# Fitting a minibinder to a helical face of DUF4351

A phenylalanine sits among nonpolar and charged side chains on a helical face of the target, a DUF4351 domain-containing protein from Desulfofundulus. A 71-residue, three-helix minibinder lies across this face.

Target sequence: MQMTTSWYEKGRAEGRAKGRAEGRVEGKIEAKREVMCKYLARRFGVDSASVQDKVQQLTDMDSLDRVLEQLFAANTLEEARNII

Starting binder: SLEEDKEIFLALIDEAFDSIRKKVANKDEETRKKFDELAKVLKKAIRQAKSPEELKKALDKHSKEFKKFLQ

Backbone model:
């Protein structure tokens, strides 16, 4: 049974606003993970799957940016594996 | 497809360049200019690649040049 009181509506509005801000940051993080994994797959092939899995475990923007820079500069799959 | 690969590579490269450029922002003007020129060269090579092989060669040739900016 759904409640329709003003405190319920206020809680939903605050939750949407907070969720949108957190969703925006989380969306940027997920977009970076996706680009990094697509890059690894396209540049190094299916053998990069273990590196892709580790990229998906990164949860903060600073770690993502550091790893992204190093993956970009890596010339071989072995170099990429050693970054993570 | 080749064009999708270019979009993926350029997207990663833009993210990498944005991050690296912040680190070189406090460096001397010559270092900043060298970074910007190298970035232009790599992006041009990617856009001009006509095969997956050329695209891979462009990355292999140019991306290692950015290691010195990460130290």
């Amino acid at each position: 049974m759904q409640m329709t009181t003003s405190w319920y509506e206020k809680g939903r509005a605050e939750g949407r606003a907070k969720g949108r801000a957190e969703g925006r940051v989380e969306g940027k993080i997920e977009a970076k993970r996706e680009v990094m994994c697509k890059y690894l797959a396209r540049r190094f092939g299916v053998d990069s799957a273990s590196v892709q899995d580790k990229v998906q475990q990164l949860t903060d923007m600073d770690s993502l940016d550091r790893v992204l820079e190093q993956l970009f500069a890596a010339n071989t799959l072995e170099e990429a594996r050693n970054i993570i | 497809s080749l064009e999708e690969d270019k979009e993926i590579f350029l997207a990663l490269i833009d993210e990498a360049f944005d991050s690296i450029r912040k680190k070189v922002a406090n460096k001397d003007e010559e270092t900043r200019k060298k970074f910007d020129e190298l970035a232009k060269v790599l992006k041009k090579a990617i856009r001009q690649a006509k095969s997956p092989e050329e695209l891979k060669k462009a990355l292999d040739k140019h991306s290692k040049e950015f290691k010195k900016f990460l130290q």

All structures and binding effects here are computed estimates, untested by experiment. Each step makes swaps in the baseline, the best binder so far.

## Around target Y39 and F72

Step 1 pairs I8V with L59F. Binder I8 rests against target K38, Y39 and R42, and L59 against target R43. When these swaps enter the starting design, predicted binding improves, making this the baseline. V8 keeps the same partners, while F59 reaches target Y39 and F72. Bridging the two rings plausibly helps, though neither swap is tested alone.

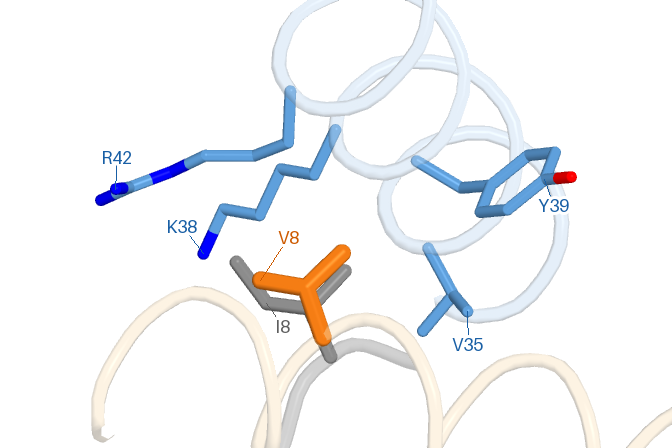
I8V beside target V35, K38, Y39 and R42, with the old side chain gray, the new one orange and target residues blue. Throughout, dashed lines are the polar contacts of just the one model drawn; the text counts only contacts that most of the models share.

Step 2 makes F66W and L70D, at positions touching target F72 and E69 respectively. The pair is expected to make the binder inferior to the baseline. W66 still meets target F72, but D70 puts a negative charge beside target E69, probably causing repulsion.

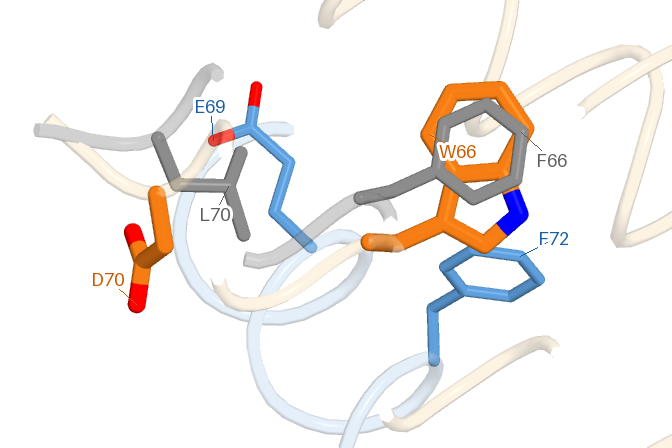
F66W and L70D with target E69 and F72.

Step 3 combines E15Y, K56Y, F59V and L70N. Binder E15 forms a salt bridge with target K32, K56 grazes target R43, F59 spans the two rings, and L70 meets target E69. The swaps weaken modeled binding. Both tyrosines find contacts, but V59 and N70 scarcely reach the target, a loss of packing that may outweigh those gains.

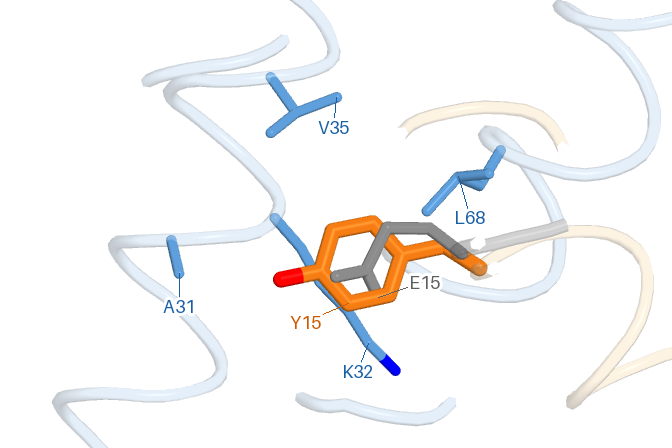
E15Y with target A31, K32, V35 and L68.

## The charged flanks and neighboring packing

Step 4 introduces S1G, F9D, S19E and L42Y. Binder S1 grazes target R42, F9 lies against target Y39 and R43, S19 hydrogen-bonds to target E69, and L42 touches target F72. This variant is predicted to fall far short of the baseline. The binder shifts, its E4 and D5 lose their salt bridges to target R42, and Y42 has no steady contact. D9 and E19 form new salt bridges, but lost aromatic packing and E19's closeness to acidic target D65 likely cost more.

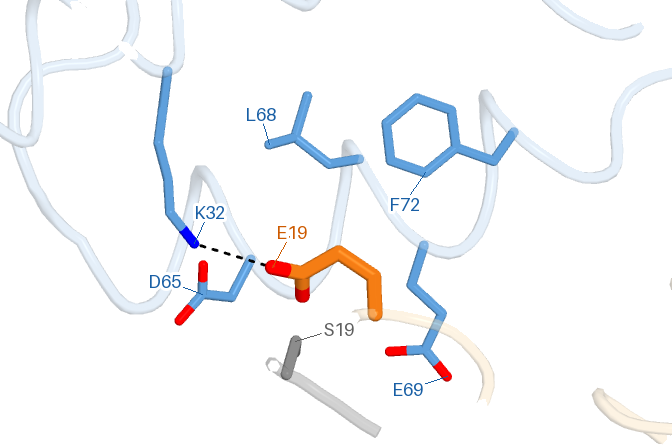
S19E with target K32, D65, L68, E69 and F72.

Step 5 makes D36A and K64R, replacing residues without lasting target contact. When they are introduced, computed binding holds steady. Neither new side chain engages the target, which probably explains the tolerance. The baseline stays.

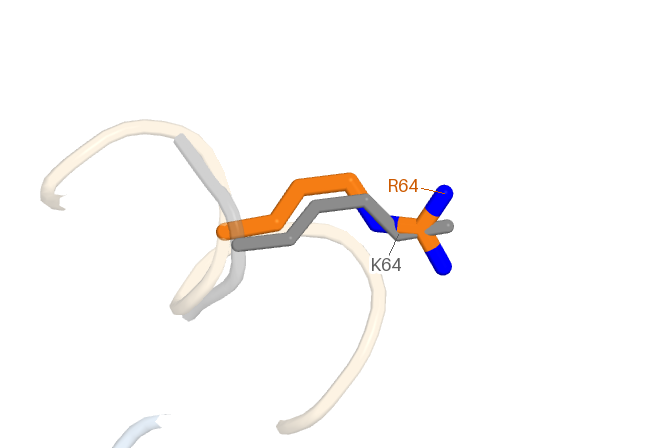
K64R, with no target residue near enough to draw.

Step 6 pairs S19M with S63F. The serines hydrogen-bond to target E69 and the backbone of target F72, respectively. The swaps are predicted to make the binder far inferior. Both replacements touch the target, but the hydrogen bonds vanish and binder L42 leaves target F72, suggesting that bulk fits poorly in one or both places.

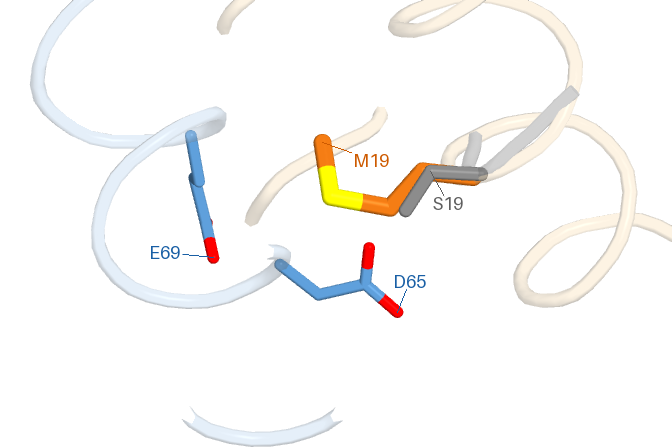
S19M with target D65 and E69, the old binder overlaid on the new pose.

Step 7 combines S1E, F9M, E15D and K56R. Binder S1 and K56 skim target R42 and R43 respectively, F9 contacts target Y39 and R43, and E15 pairs with target K32. The set greatly weakens predicted binding. D15 remains against target K32 without the salt bridge, and M9 and R56 find no steady partner. Losing the broad ring at position 9 is a likely contributor.

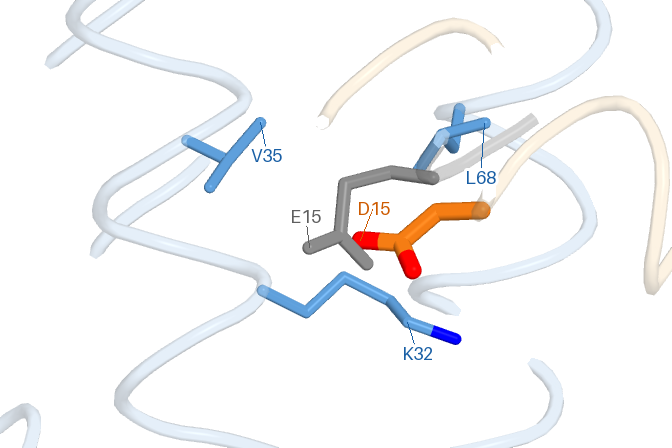
E15D with target K32, V35 and L68.

Step 8 repeats F9M alongside K22N, S63L and F66I. Binder K22 pairs with target D65, while S63 and F66 adjoin target F72. The modeled variant underperforms the baseline by a wide margin. M9 again disengages, N22 loses the salt bridge, and I66 hardly reaches target F72, although L63 touches it. Packing seems to suffer around both target rings.

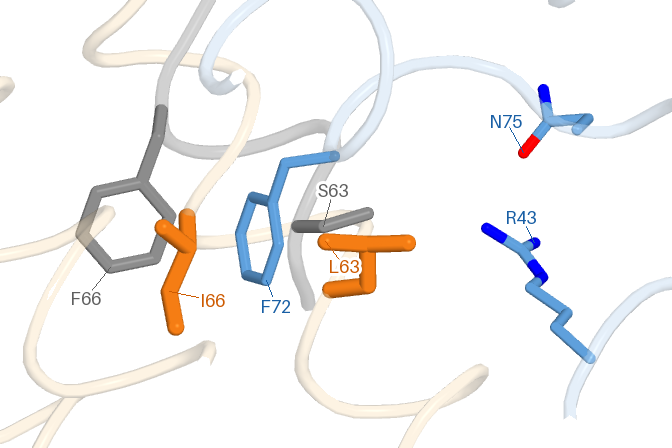
S63L and F66I with target R43, F72 and N75.

## Along binder helix 1

Step 9 makes E4V, A11S, I13E and S19G. The old residues, in order, pair with target R42, touch V35, graze F72 and hydrogen-bond to E69. With these swaps in place, predicted binding declines. V4 keeps contact without a salt bridge, G19 loses the hydrogen bond, and E13 brings charge against target F72. Each could contribute, as could glycine's tendency to loosen helices.

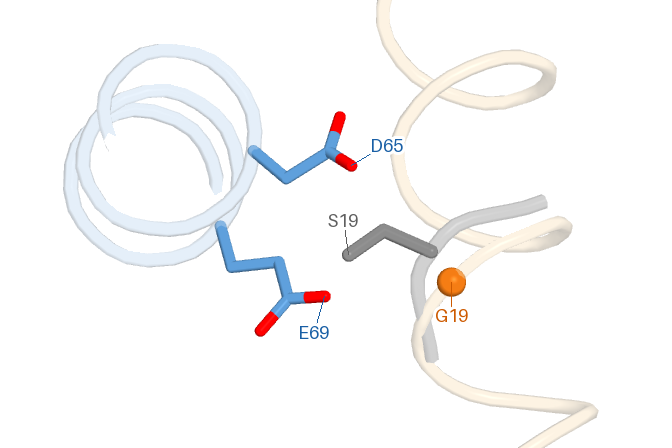
S19G with target D65 and E69.

Step 10 combines E4L, I13V, E15K and A16V. The glutamates pair with target R42 and K32, I13 skims target F72, and A16 meets target L68 and F72. The result is expected to be on par with the baseline, which is retained. L4 and V16 keep their neighbors, while V13 and K15 make only glancing contact. Both salt bridges disappear, so neither seems essential.

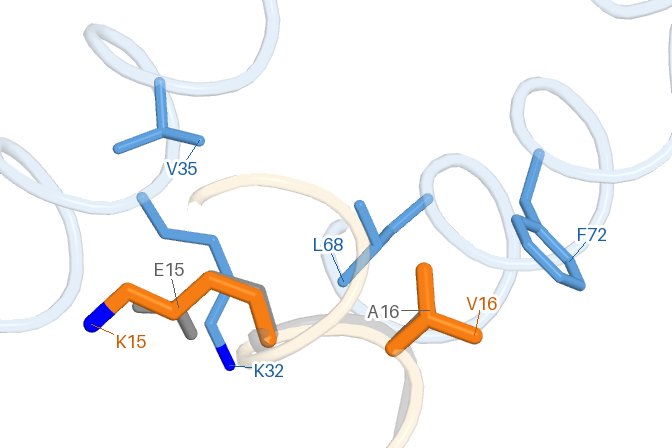
E15K and A16V with target K32, V35, L68 and F72.

Step 11 introduces S1P, E15I, S19D and L42E. Binder S1 grazes target R42, E15 pairs with target K32, S19 adjoins target D65 and E69, and L42 meets target F72. The swaps weaken computed binding. I15 covers target K32, V35 and L68, but D19 sits by two acids and E42 loses the ring. Repulsion and lost packing may mask any benefit from I15.

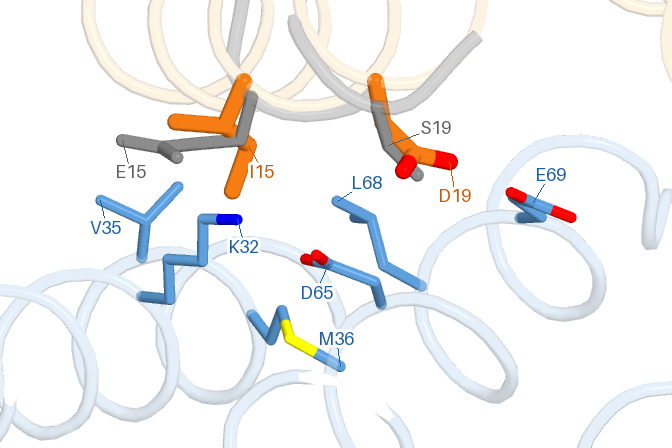
E15I and S19D with target K32, V35, M36, D65, L68 and E69.

Step 12 combines K6R, E15L, K23R and S63A. Binder K6 has no steady partner, E15 and K23 pair with target K32 and E69, and S63 hydrogen-bonds to target F72's backbone. This variant is predicted to outperform the baseline and replaces it.

L15 lies across target K32, V35 and L68. R23 keeps the salt bridge despite nearby target R66, A63 rests on target F72, and R6 stays unengaged. Binder L12 regains target F72, and S19 adds a hydrogen bond to target R66. Leucine plausibly suits its largely nonpolar patch, but no single swap can take the credit.

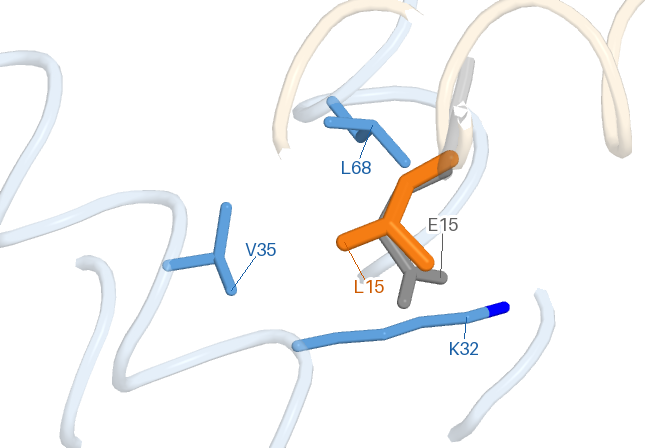
E15L with target K32, V35 and L68.

Step 13 makes K22R and K64R. In this baseline, K22 lacks steady contact and K64 brushes target A73 and N75. The pair leaves predicted binding about unchanged and is not kept. R22 pairs with target D65 but approaches positive target K32, so attraction and repulsion may cancel.

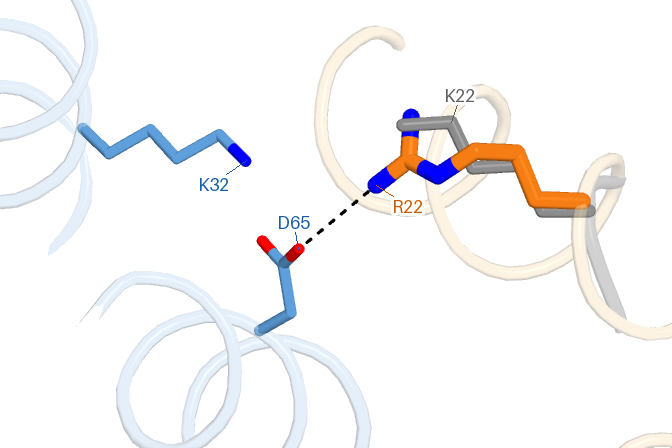
K22R with target K32 and D65.

## The aromatic center and its edges

Step 14 pairs K64E with F66Y. Binder K64 skims target A73 and N75, and F66 rests on target F72. The modeled variant greatly underperforms the baseline. E64 hydrogen-bonds to target N75 and Y66 retains target F72, but binder A63 loses that ring. Burying a hydroxyl may be costly, though the contacts do not explain so large a drop.

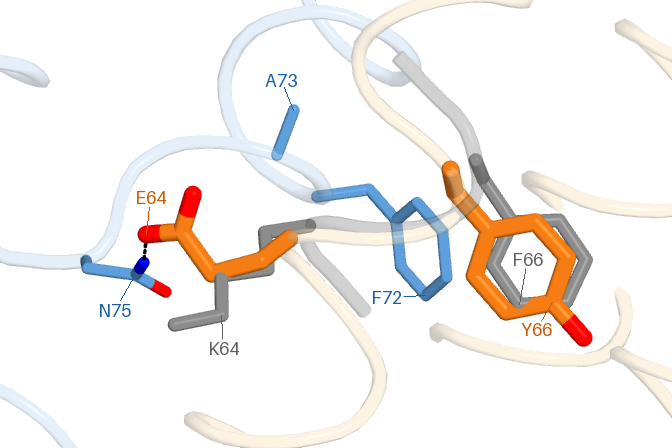
K64E and F66Y with target F72, A73 and N75.

Step 15 combines S1E, V8Y, I20L and K67L. Binder S1 grazes target R42; V8 meets target K38, Y39 and R42; I20 touches target E69 and F72; and K67 touches target A73. When the swaps are introduced, predicted binding falls sharply. E1 gains a salt bridge, and Y8 reaches target W7 and hydrogen-bonds to target K38. However, Y8 leaves target Y39 and L20 leaves target F72, apparently a poor trade of central contacts for peripheral ones.

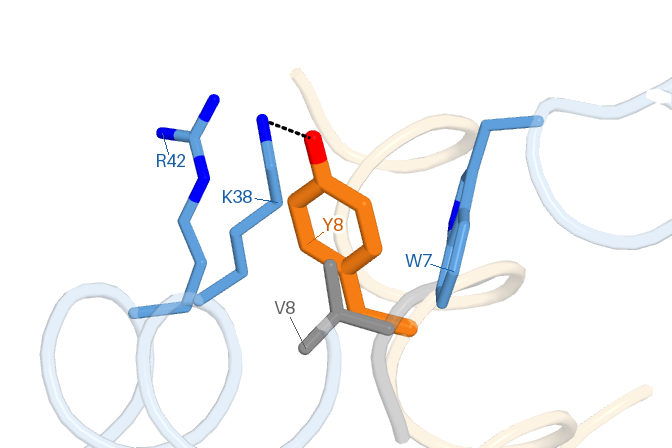
V8Y with target W7, K38 and R42, the old binder overlaid on the new pose.

Step 16 makes D5E, A16L, F59Y and L70I. Binder D5 pairs with target R42; A16 touches target F72; F59 spans target Y39, R43 and F72; and L70 meets target E69. The result is expected to be inferior to the baseline. Y59 adds a hydrogen bond to target Y39, but E5 loses the salt bridge, and binder L12 and F17 leave target F72, perhaps displaced by the larger L16.

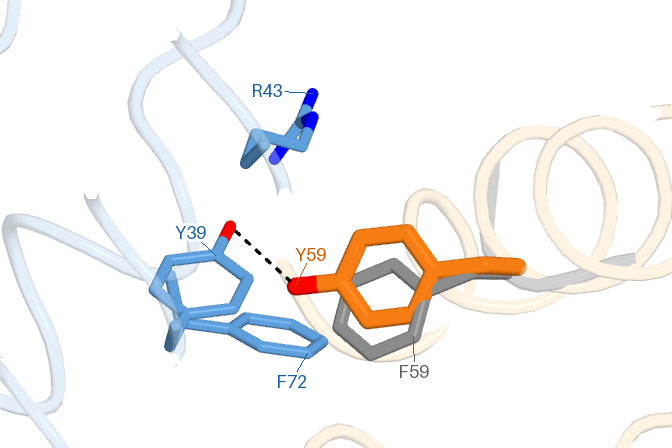
F59Y with target Y39, R43 and F72, the old binder overlaid on the new pose.

Step 17 pairs L12A with D36A. Binder L12 nestles among target V35, M36, Y39, L68 and F72, while D36 has no steady partner. The swaps leave computed binding essentially unchanged, and the baseline stands. A12 retains only target Y39. New contacts from binder D5, F9 and D60 may compensate, but do not clearly explain the tolerance.

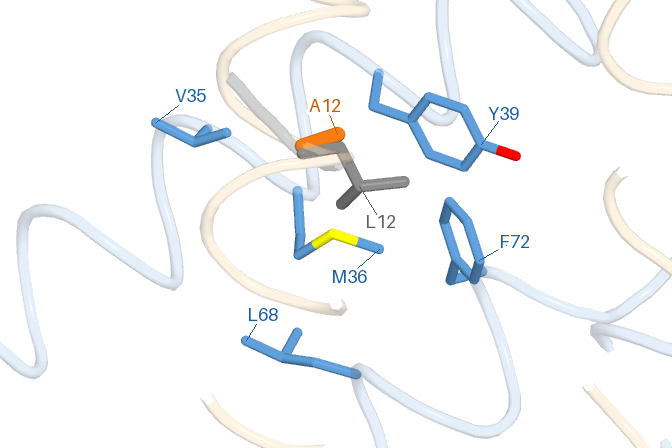
L12A with target V35, M36, Y39, L68 and F72.

## The whole interface

The best design comes from step 12. It carries K6R, I8V, E15L, K23R, L59F and S63A, has a confidently modeled interface, and is predicted to bind better than the start.

Final binder: SLEEDREVFLALIDLAFDSIRKRVANKDEETRKKFDELAKVLKKAIRQAKSPEELKKAFDKHAKEFKKFLQ

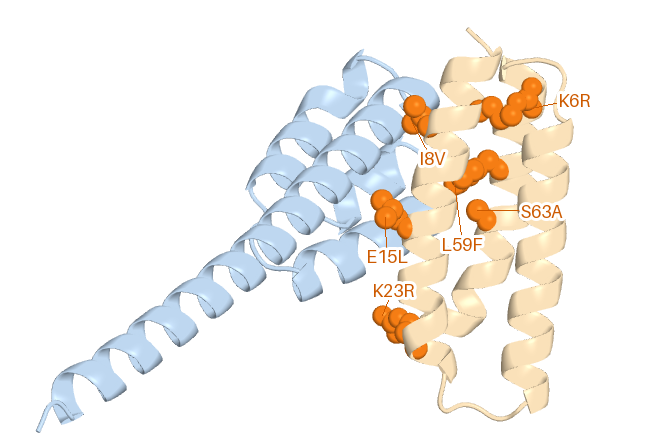
The final complex, with the target pale blue, the binder pale orange and side chains that differ from the start as orange spheres.

Although grouped swaps blur individual effects, the predictions favor nonpolar packing around target Y39 and F72: phenylalanines at binder positions 9, 59 and 66, supported by V8, I20 and L42. They also favor leucine at 15, a small residue at 63, and serine at 19 with a positive residue at 23 facing target E69. Binder D5 complements target R42, while positions 4, 12 and 36 appear more forgiving.

The predictions argue against acids at binder positions 19 and 70, bulky side chains at 8 and 63, and giving up contact with the target's rings to gain polar bonds at the edge.